A minibinder for the tail terminator protein

Target sequence: MRPAVQPADAAQLVKDWLKPVVATRFPSVAVRLEHDDNWALGSDPELVVFDDSGPLDQWPVNTRPTIRVTSWTTGRDLQYIHHALGLMLCNRIPGIASVLPGTAVLETRDSKTGADLASFTVRTRVRTIAL

Starting binder sequence: NRLRELRRAYRAAARATRRSKREFRDWFNSPEGENWFSSRDQSPLKNPRKTADVEVAAGDELERALREEAAEHQ

Predicted complex (target, then binder):
Amino acid sequence: MRPAVQPADAAQLVKDWLKPVVATRFPSVAVRLEHDDNWALGSDPELVVFDDSGPLDQWPVNTRPTIRVTSWTTGRDLQYIHHALGLMLCNRIPGIASVLPGTAVLETRDSKTGADLASFTVRTRVRTIAL
Amino acid sequence: NRLRELRRAYRAAARATRRSKREFRDWFNSPEGENWFSSRDQSPLKNPRKTADVEVAAGDELERALREEAAEHQ
């Protein structure tokens, strides 16, 4: 079943906006919608943006997606996730009506790669796109 | 009546959140914010999360009521 309108893809909108604004200070940082399976210790830092909304939030139309941003770094280095969070809370992202804070910055370690991970969420409200 | 009350509560929460976000932006543009923004380690975050949690809860309640109304018309 398809709704009469389609919500904007918030993760795509955030990624497309975040990549150039982060690159101003960190030209080597990758910004992706999905983690690079080839990432390993020694790789450039990576920011991954994805829709972390629950199943009930997506039915039938999710106009308030929860977006998670995760940094992957070699060793503990929170400057990239702090930069992303600050930029997202302080600026207007085209196509996104509002951005509200979610979780604090939470850290974990990826046991497969040994990478240090840090993430936050934001709650968004997106504009619908007429089909 | 109930939808009007829920809309009013949401708007009030949204106003509080906008004020908190302005305060966060002022902090972000200050020297203290720049230190946090550049920090490689955990640092205290001046975060408008408390008011945002209230706005999210009010918005969820409003959205639930709207979904229930839509279901009643199918």

No experiment stands behind the structures or binding outcomes described here; all are computed predictions.

The Y10S+F37K+R40A edits to the binder are predicted to reduce affinity for the target. In the starting design, binder F37 lies against target H82 and G86, and binder Y10 only grazes target R125. Binder R40 rests on target D77 and Q79, forming a salt bridge with D77 and a backbone hydrogen bond with neighbouring L78. The variant cannot be placed reliably, so its contacts are unknown. Losing the salt bridge may contribute, but the edits cannot be separated. The starting design remains the incumbent, the best design so far and the basis for the next variant.

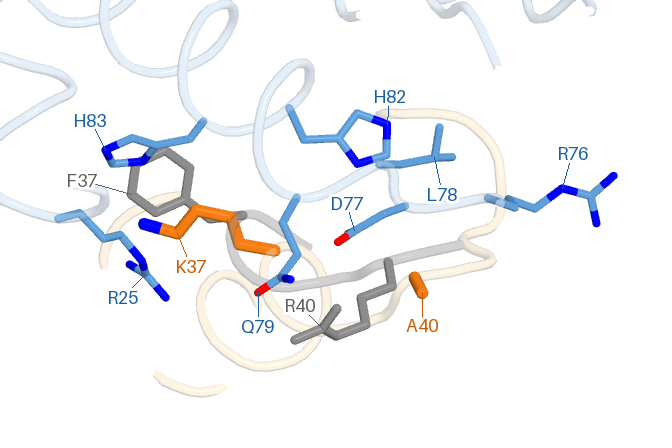
Binder edits F37K+R40A beside target D77, L78, Q79 and H82, with old side chains in gray, new ones in orange and target residues in blue. These views use one predicted model apiece and draw its polar contacts as dashes; the discussion ignores those that don't recur across predictions.

The E34R+E63S+R67E variant is modelled to engage the target less strongly than the incumbent does. Binder E34 and E63 form salt bridges with target R25 and R64, respectively, while binder R67 has no lasting contact. No dependable pose emerges, but the edits remove both acids and put a positive charge where one faced an arginine. Poorer charge matching is a plausible cause.

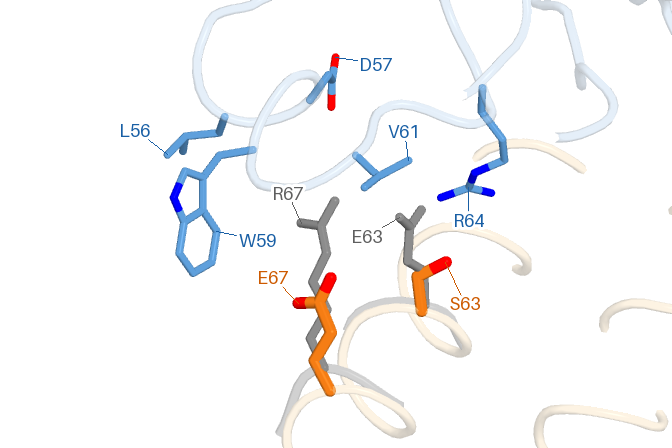
Binder edits E63S+R67E near target W59, V61 and R64, with the variant laid onto the earlier pose.

The E55Q variant is predicted to bind the target about as well as the incumbent. Glutamate and glutamine both lean on target L100, suggesting that this contact depends on their shared shape more than on charge. Binder Q42 loses its hydrogen bond to the backbone of target V105 without evident cost. The edit is not kept.

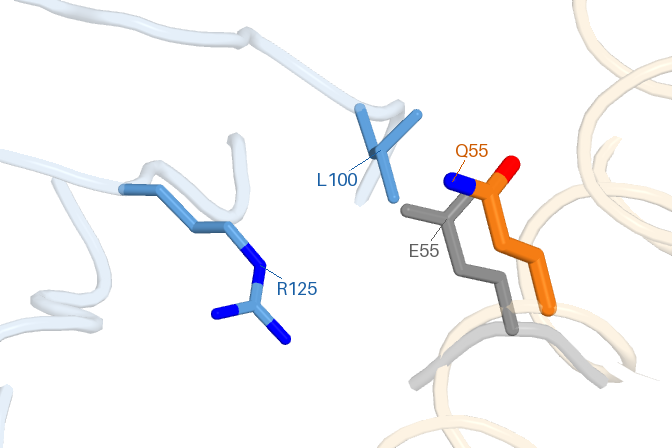
Binder edit E55Q with target L100 and R125.

In summary, F37Y is a neutral change in predicted binding. Tyrosine preserves the phenylalanine's contacts with target H82 and G86 and also reaches H83. The site appears to have room for the hydroxyl group without rewarding it, and the incumbent stands.

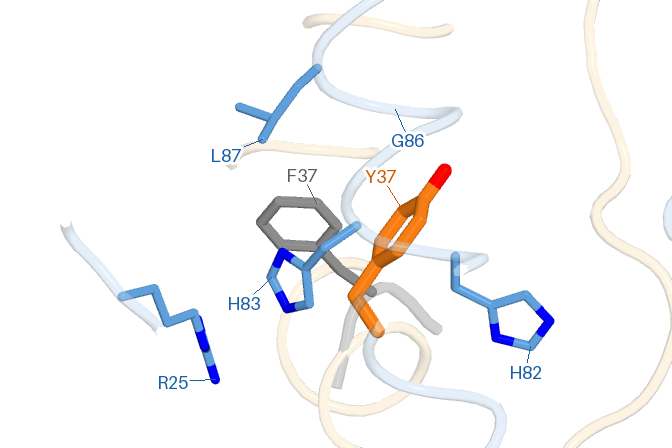
Binder edit F37Y with target H82, H83 and G86.

The modelled grip of the Y10D+F37M+Q42N variant on the target loosens. In the incumbent, binder Q42 sits against target L78 and E107 and hydrogen bonds to E107 and the V105 backbone. Asparagine is one carbon shorter and might not span these gaps. However, the binder also loses its rings at positions 10 and 37, and the new pose is uncertain, so no single edit can be blamed. All are dropped.

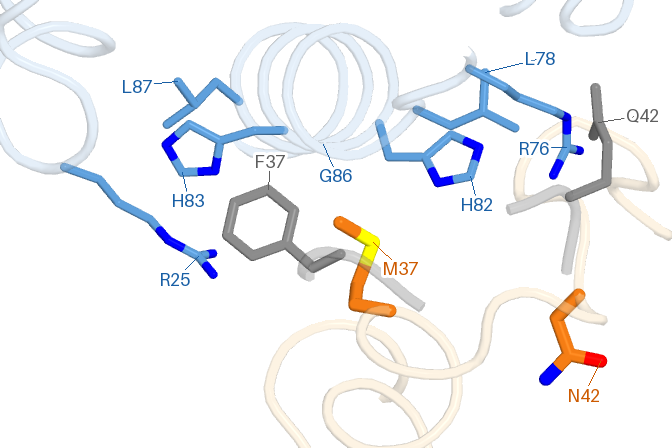
Binder edits F37M+Q42N with target L78, H82 and G86.

For L45N, relative to the incumbent, predicted binding is essentially unchanged. Binder L45, in the third helix, only brushes target L85, and the polar asparagine finds no regular partner. The salt bridge from binder D41 to target R76 and the contact of binder Q42 with target L78 also disappear, so these interactions seem dispensable here. Leucine stays.

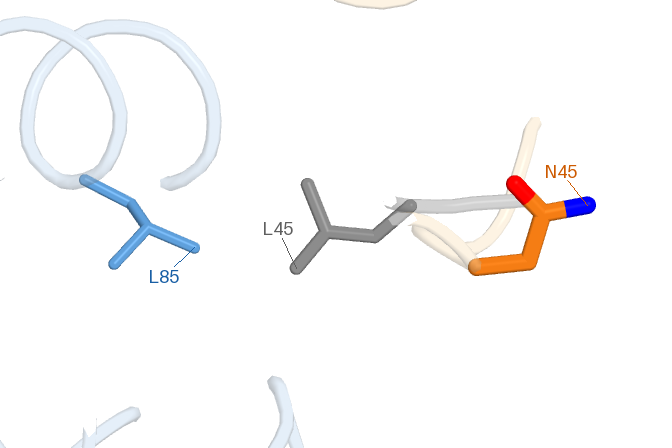
Binder edit L45N with target L85.

The R40S+A52M+D60G edits are predicted to reduce affinity sharply. Binder A52, in the third helix, fits against target L100 and P101, where methionine may be too large. The other edits remove the binder's salt bridge partners for target D77 and R64, and glycine tends to destabilize a helix. Without a trustworthy pose, these explanations remain open. The variant is discarded.

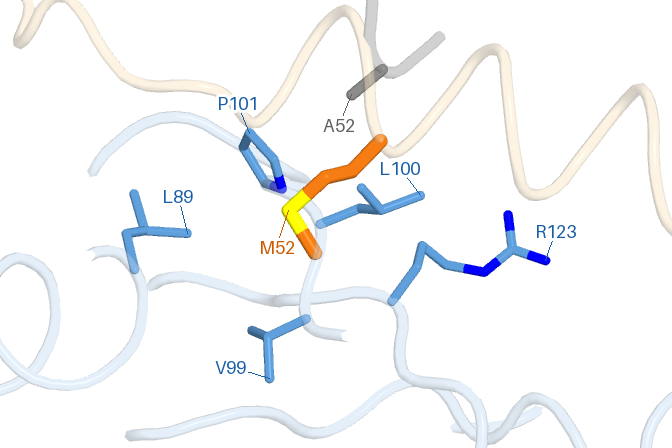
Binder edit A52M near target L100, P101 and R123, with the variant laid onto the earlier pose.

The A52Y variant is expected to engage the target less strongly than the incumbent does. This time position 52 changes alone, and that is enough to leave the binder's placement unresolved. The likely reason is steric: alanine's methyl group lets the helix lie close to target L100 and P101, whereas an aromatic ring would hold it away. Alanine is retained.

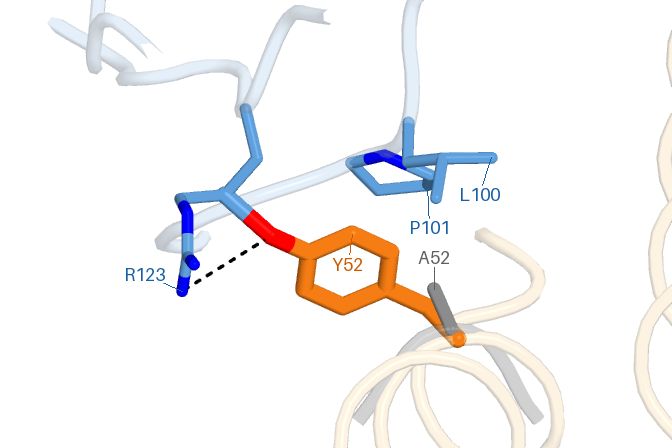
Binder edit A52Y with target L100, P101 and R123.

The R40I+A52F+E55Y variant is predicted to bind the target far worse. Binder positions 52 and 55, which both touch target L100 in the incumbent, receive bulky rings, and isoleucine at binder position 40 cannot pair with the charge of target D77. The new contacts cannot be established, but the result agrees with the other enlargements of position 52. None of the edits is kept.

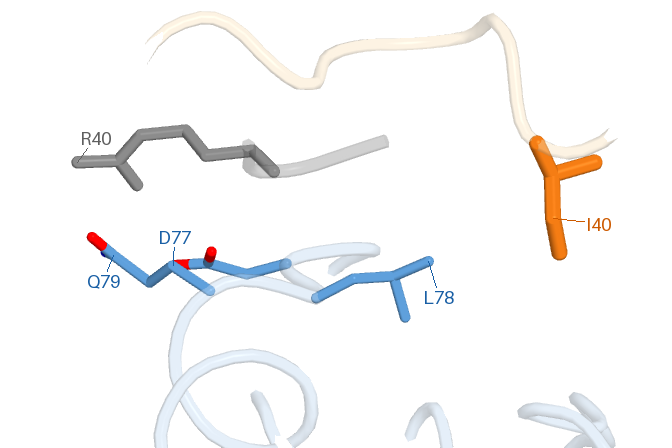
Binder edit R40I near target D77, L78 and Q79, with the variant laid onto the earlier pose.

Taken together, F24I+R49V+G59K is a setback for predicted binding. Binder F24, in the first helix, covers target G86, L89 and C90. Binder R49 lies along target P101 and hydrogen bonds to the backbone of G102, while binder G59 scarcely meets target R64. The variant has no well-defined pose. Shorter, branched side chains may fail to fill the first two sites, and the lysine may be repelled by target R64. The incumbent is unchanged.

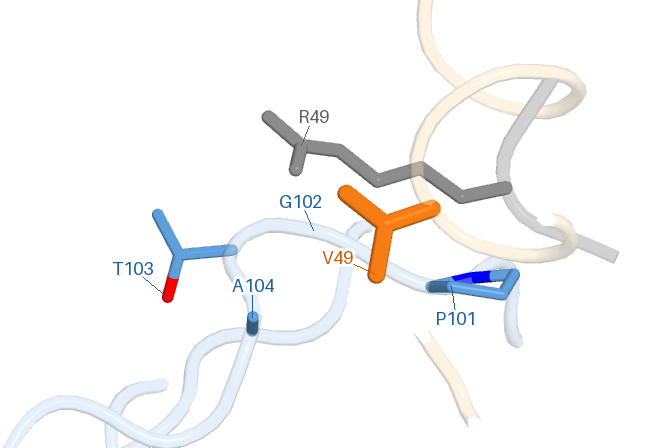
Binder edit R49V with target P101, G102, T103 and A104.

The predicted grip of the F28R variant on the target loosens. Binder F28, one helical turn from F24, rests on target G86 and C90. Because glycine has no side chain, it leaves a shallow patch on a helix that a flat ring can cover. A flexible, charged arginine probably suits that patch poorly, although the modelled complex is too uncertain to show how. Phenylalanine stays.

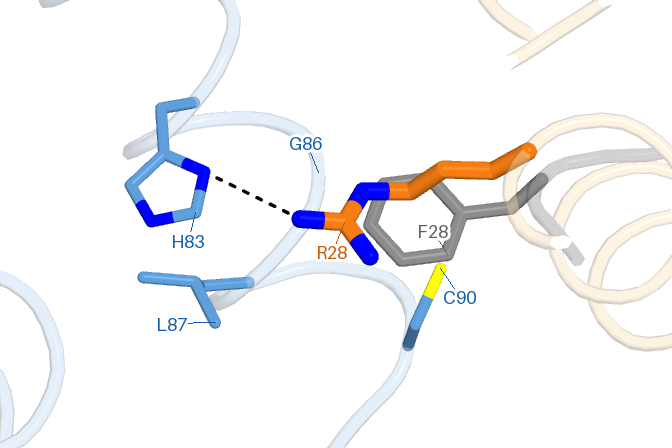
Binder edit F28R with target G86, L87 and C90.

For P48L, relative to the incumbent, predicted binding improves greatly. The proline, early in the binder's third helix, touches target P101, whereas leucine reaches both P101 and L89. The pose shifts, bringing binder K21 against target L89 and binder E34 against target R25. In exchange, binder S38 loses its hydrogen bond to target R25, binder D41 its salt bridge to target R76, and binder Q42 its contact with target L78. Leucine plausibly fills a nonpolar gap, and it may also steady the helix by restoring the backbone NH that proline lacks. This variant becomes the incumbent.

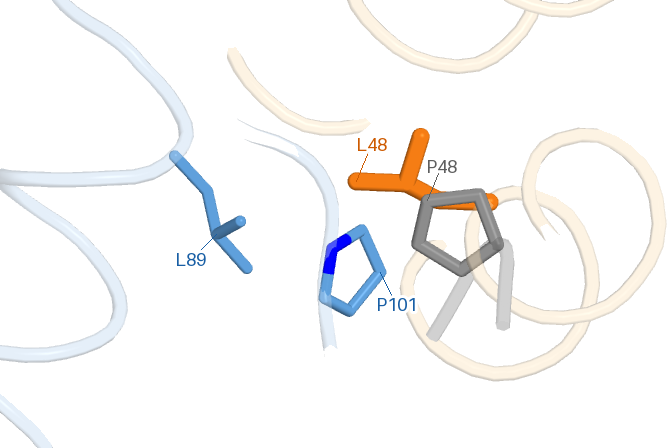
Binder edit P48L with target L89 and P101.

The F28R+R49N+D53Q edits greatly reduce computed affinity for the target. Arginine at binder position 28 still meets target G86 and C90 but misses L87, which the incumbent's ring reaches. Binder N49 stays on target P101 but lacks the arginine's hydrogen bonds to the backbone of G102 and T103, and binder Q53 gives up the salt bridge to target R123. Contacts elsewhere also lapse, including that of binder F24 with target G86. F28R was unfavorable alone and probably contributes, though its share is unknown. The edits are dropped.

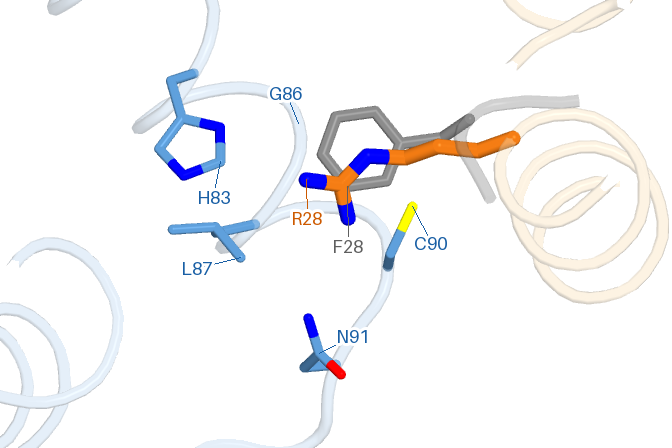
Binder edit F28R with target G86, L87, C90 and N91.

The F37T variant is modelled to engage the target more strongly than the incumbent does. In the shifted pose, binder F37 in the second helix presses on target L78, Q79 and H82, whereas threonine only skims R76, L78 and H82. The backbones of binder W36 and S38 gain hydrogen bonds to target H82, although binder E34 no longer rests on target R25. A smaller side chain may let this stretch of backbone settle against the histidine. F37T joins P48L in the incumbent.

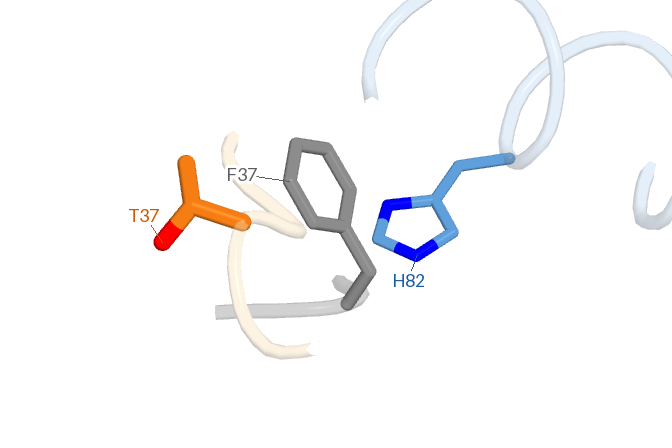
Binder edit F37T beside target H82, with the old binder laid onto the new pose.

The F28L variant is predicted to bind the target far worse. Leucine makes only glancing contact with target G86 and C90, where phenylalanine sat closely. Binder F24 also loses target G86, and hydrogen bonds from binder W36 to target H82 and from binder R49 to target T103 vanish. A new one from binder K21 to the backbone of target L89 does not compensate. Together with F28R, this suggests that the site needs the ring's breadth and flatness, and that hydrophobicity alone is insufficient. F28 is retained.

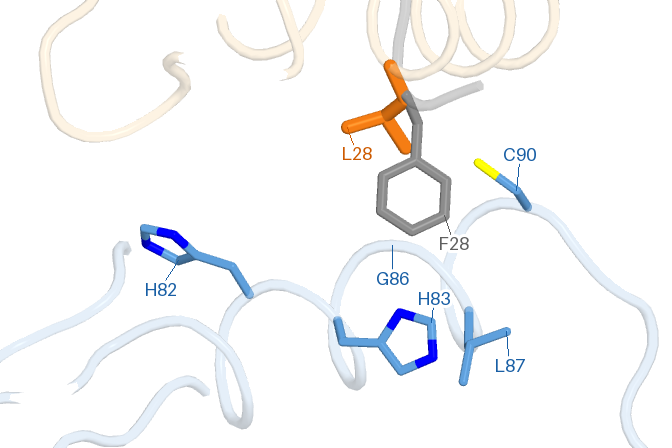
Binder edit F28L with target G86, L87 and C90.

In summary, N1S is neutral for predicted binding. Neither asparagine nor serine at the binder's amino terminus makes lasting contact with the target, so there is little for the edit to alter. It is not carried forward.

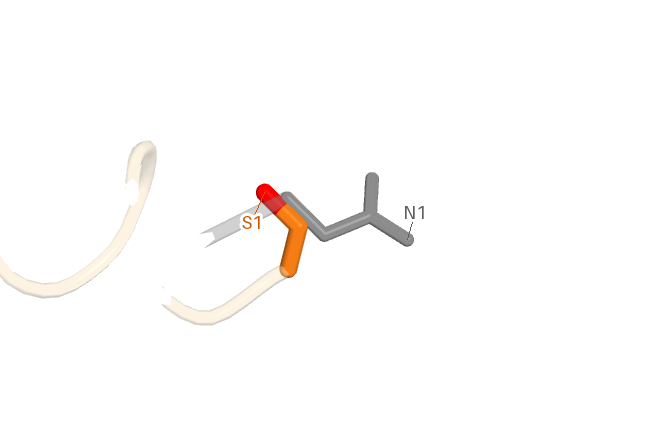
Binder edit N1S, with no target residue near enough to be drawn.

The computed grip of the W27F+T37L+E55Q variant on the target tightens. Where threonine made only light contact, binder L37 nestles against target Q79, H82 and H83, and its backbone hydrogen bonds to H82 and the backbone of Q79. Binder position 27 has no steady target contact before or after, and position 55 still just grazes target L100. Binder E34 gains a salt bridge to target R25, while binder R40 moves against target R76 despite their like charges. Binder W36 leaves target L85, and binder S38 and R49 lose hydrogen bonds to target H82 and T103, respectively. The contacts change most visibly at position 37, but the improvement belongs to the three edits together, and all are kept.

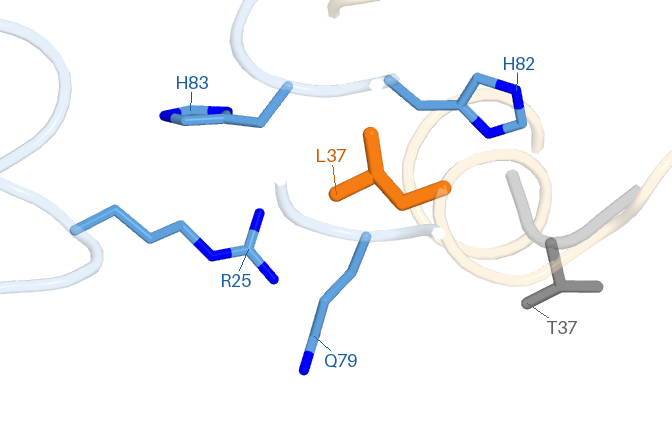
Binder edit T37L near target Q79, H82 and H83, with the old binder laid onto the new pose.

The best design overall carries W27F+F37L+P48L+E55Q relative to the start. It is predicted to bind far better than the starting design, and its interface is modelled with confidence.

Final binder sequence: NRLRELRRAYRAAARATRRSKREFRDFFNSPEGENWLSSRDQSPLKNLRKTADVQVAAGDELERALREEAAEHQ

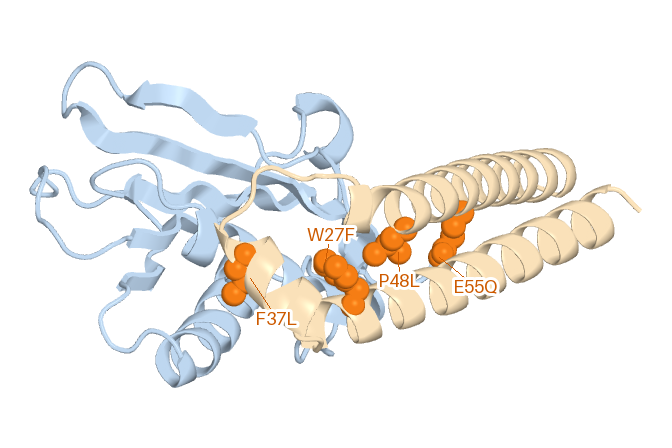
The whole final complex, with the target in pale blue, the binder in pale orange and side chains that differ from the start as orange spheres.

The predictions favor a binder that covers target G86, L89, C90, L100 and P101 with closely fitted nonpolar side chains. Single edits support phenylalanine at binder position 28, leucine over proline at 48 and a small residue, alanine, at 52. Binder F24 shares this surface, though it is never edited alone. Binder position 37 needs no aromatic ring once L48 is present: threonine and leucine both appear in improved designs, each with nearby backbone hydrogen bonded to target H82.

Around this core, the favored design sets binder acids against target arginines, with E34 facing R25, D53 facing R123, and D60 and E63 facing R64. Binder K21 and Q42 hydrogen bond to target backbone, and binder R40 pairs with target E107. The individual worth of these polar contacts is less certain, since none of these residues is edited in isolation. The predictions argue most directly against arginine or leucine at binder position 28 and bulk at 52, and more tentatively against combinations that strip away the surrounding salt bridges.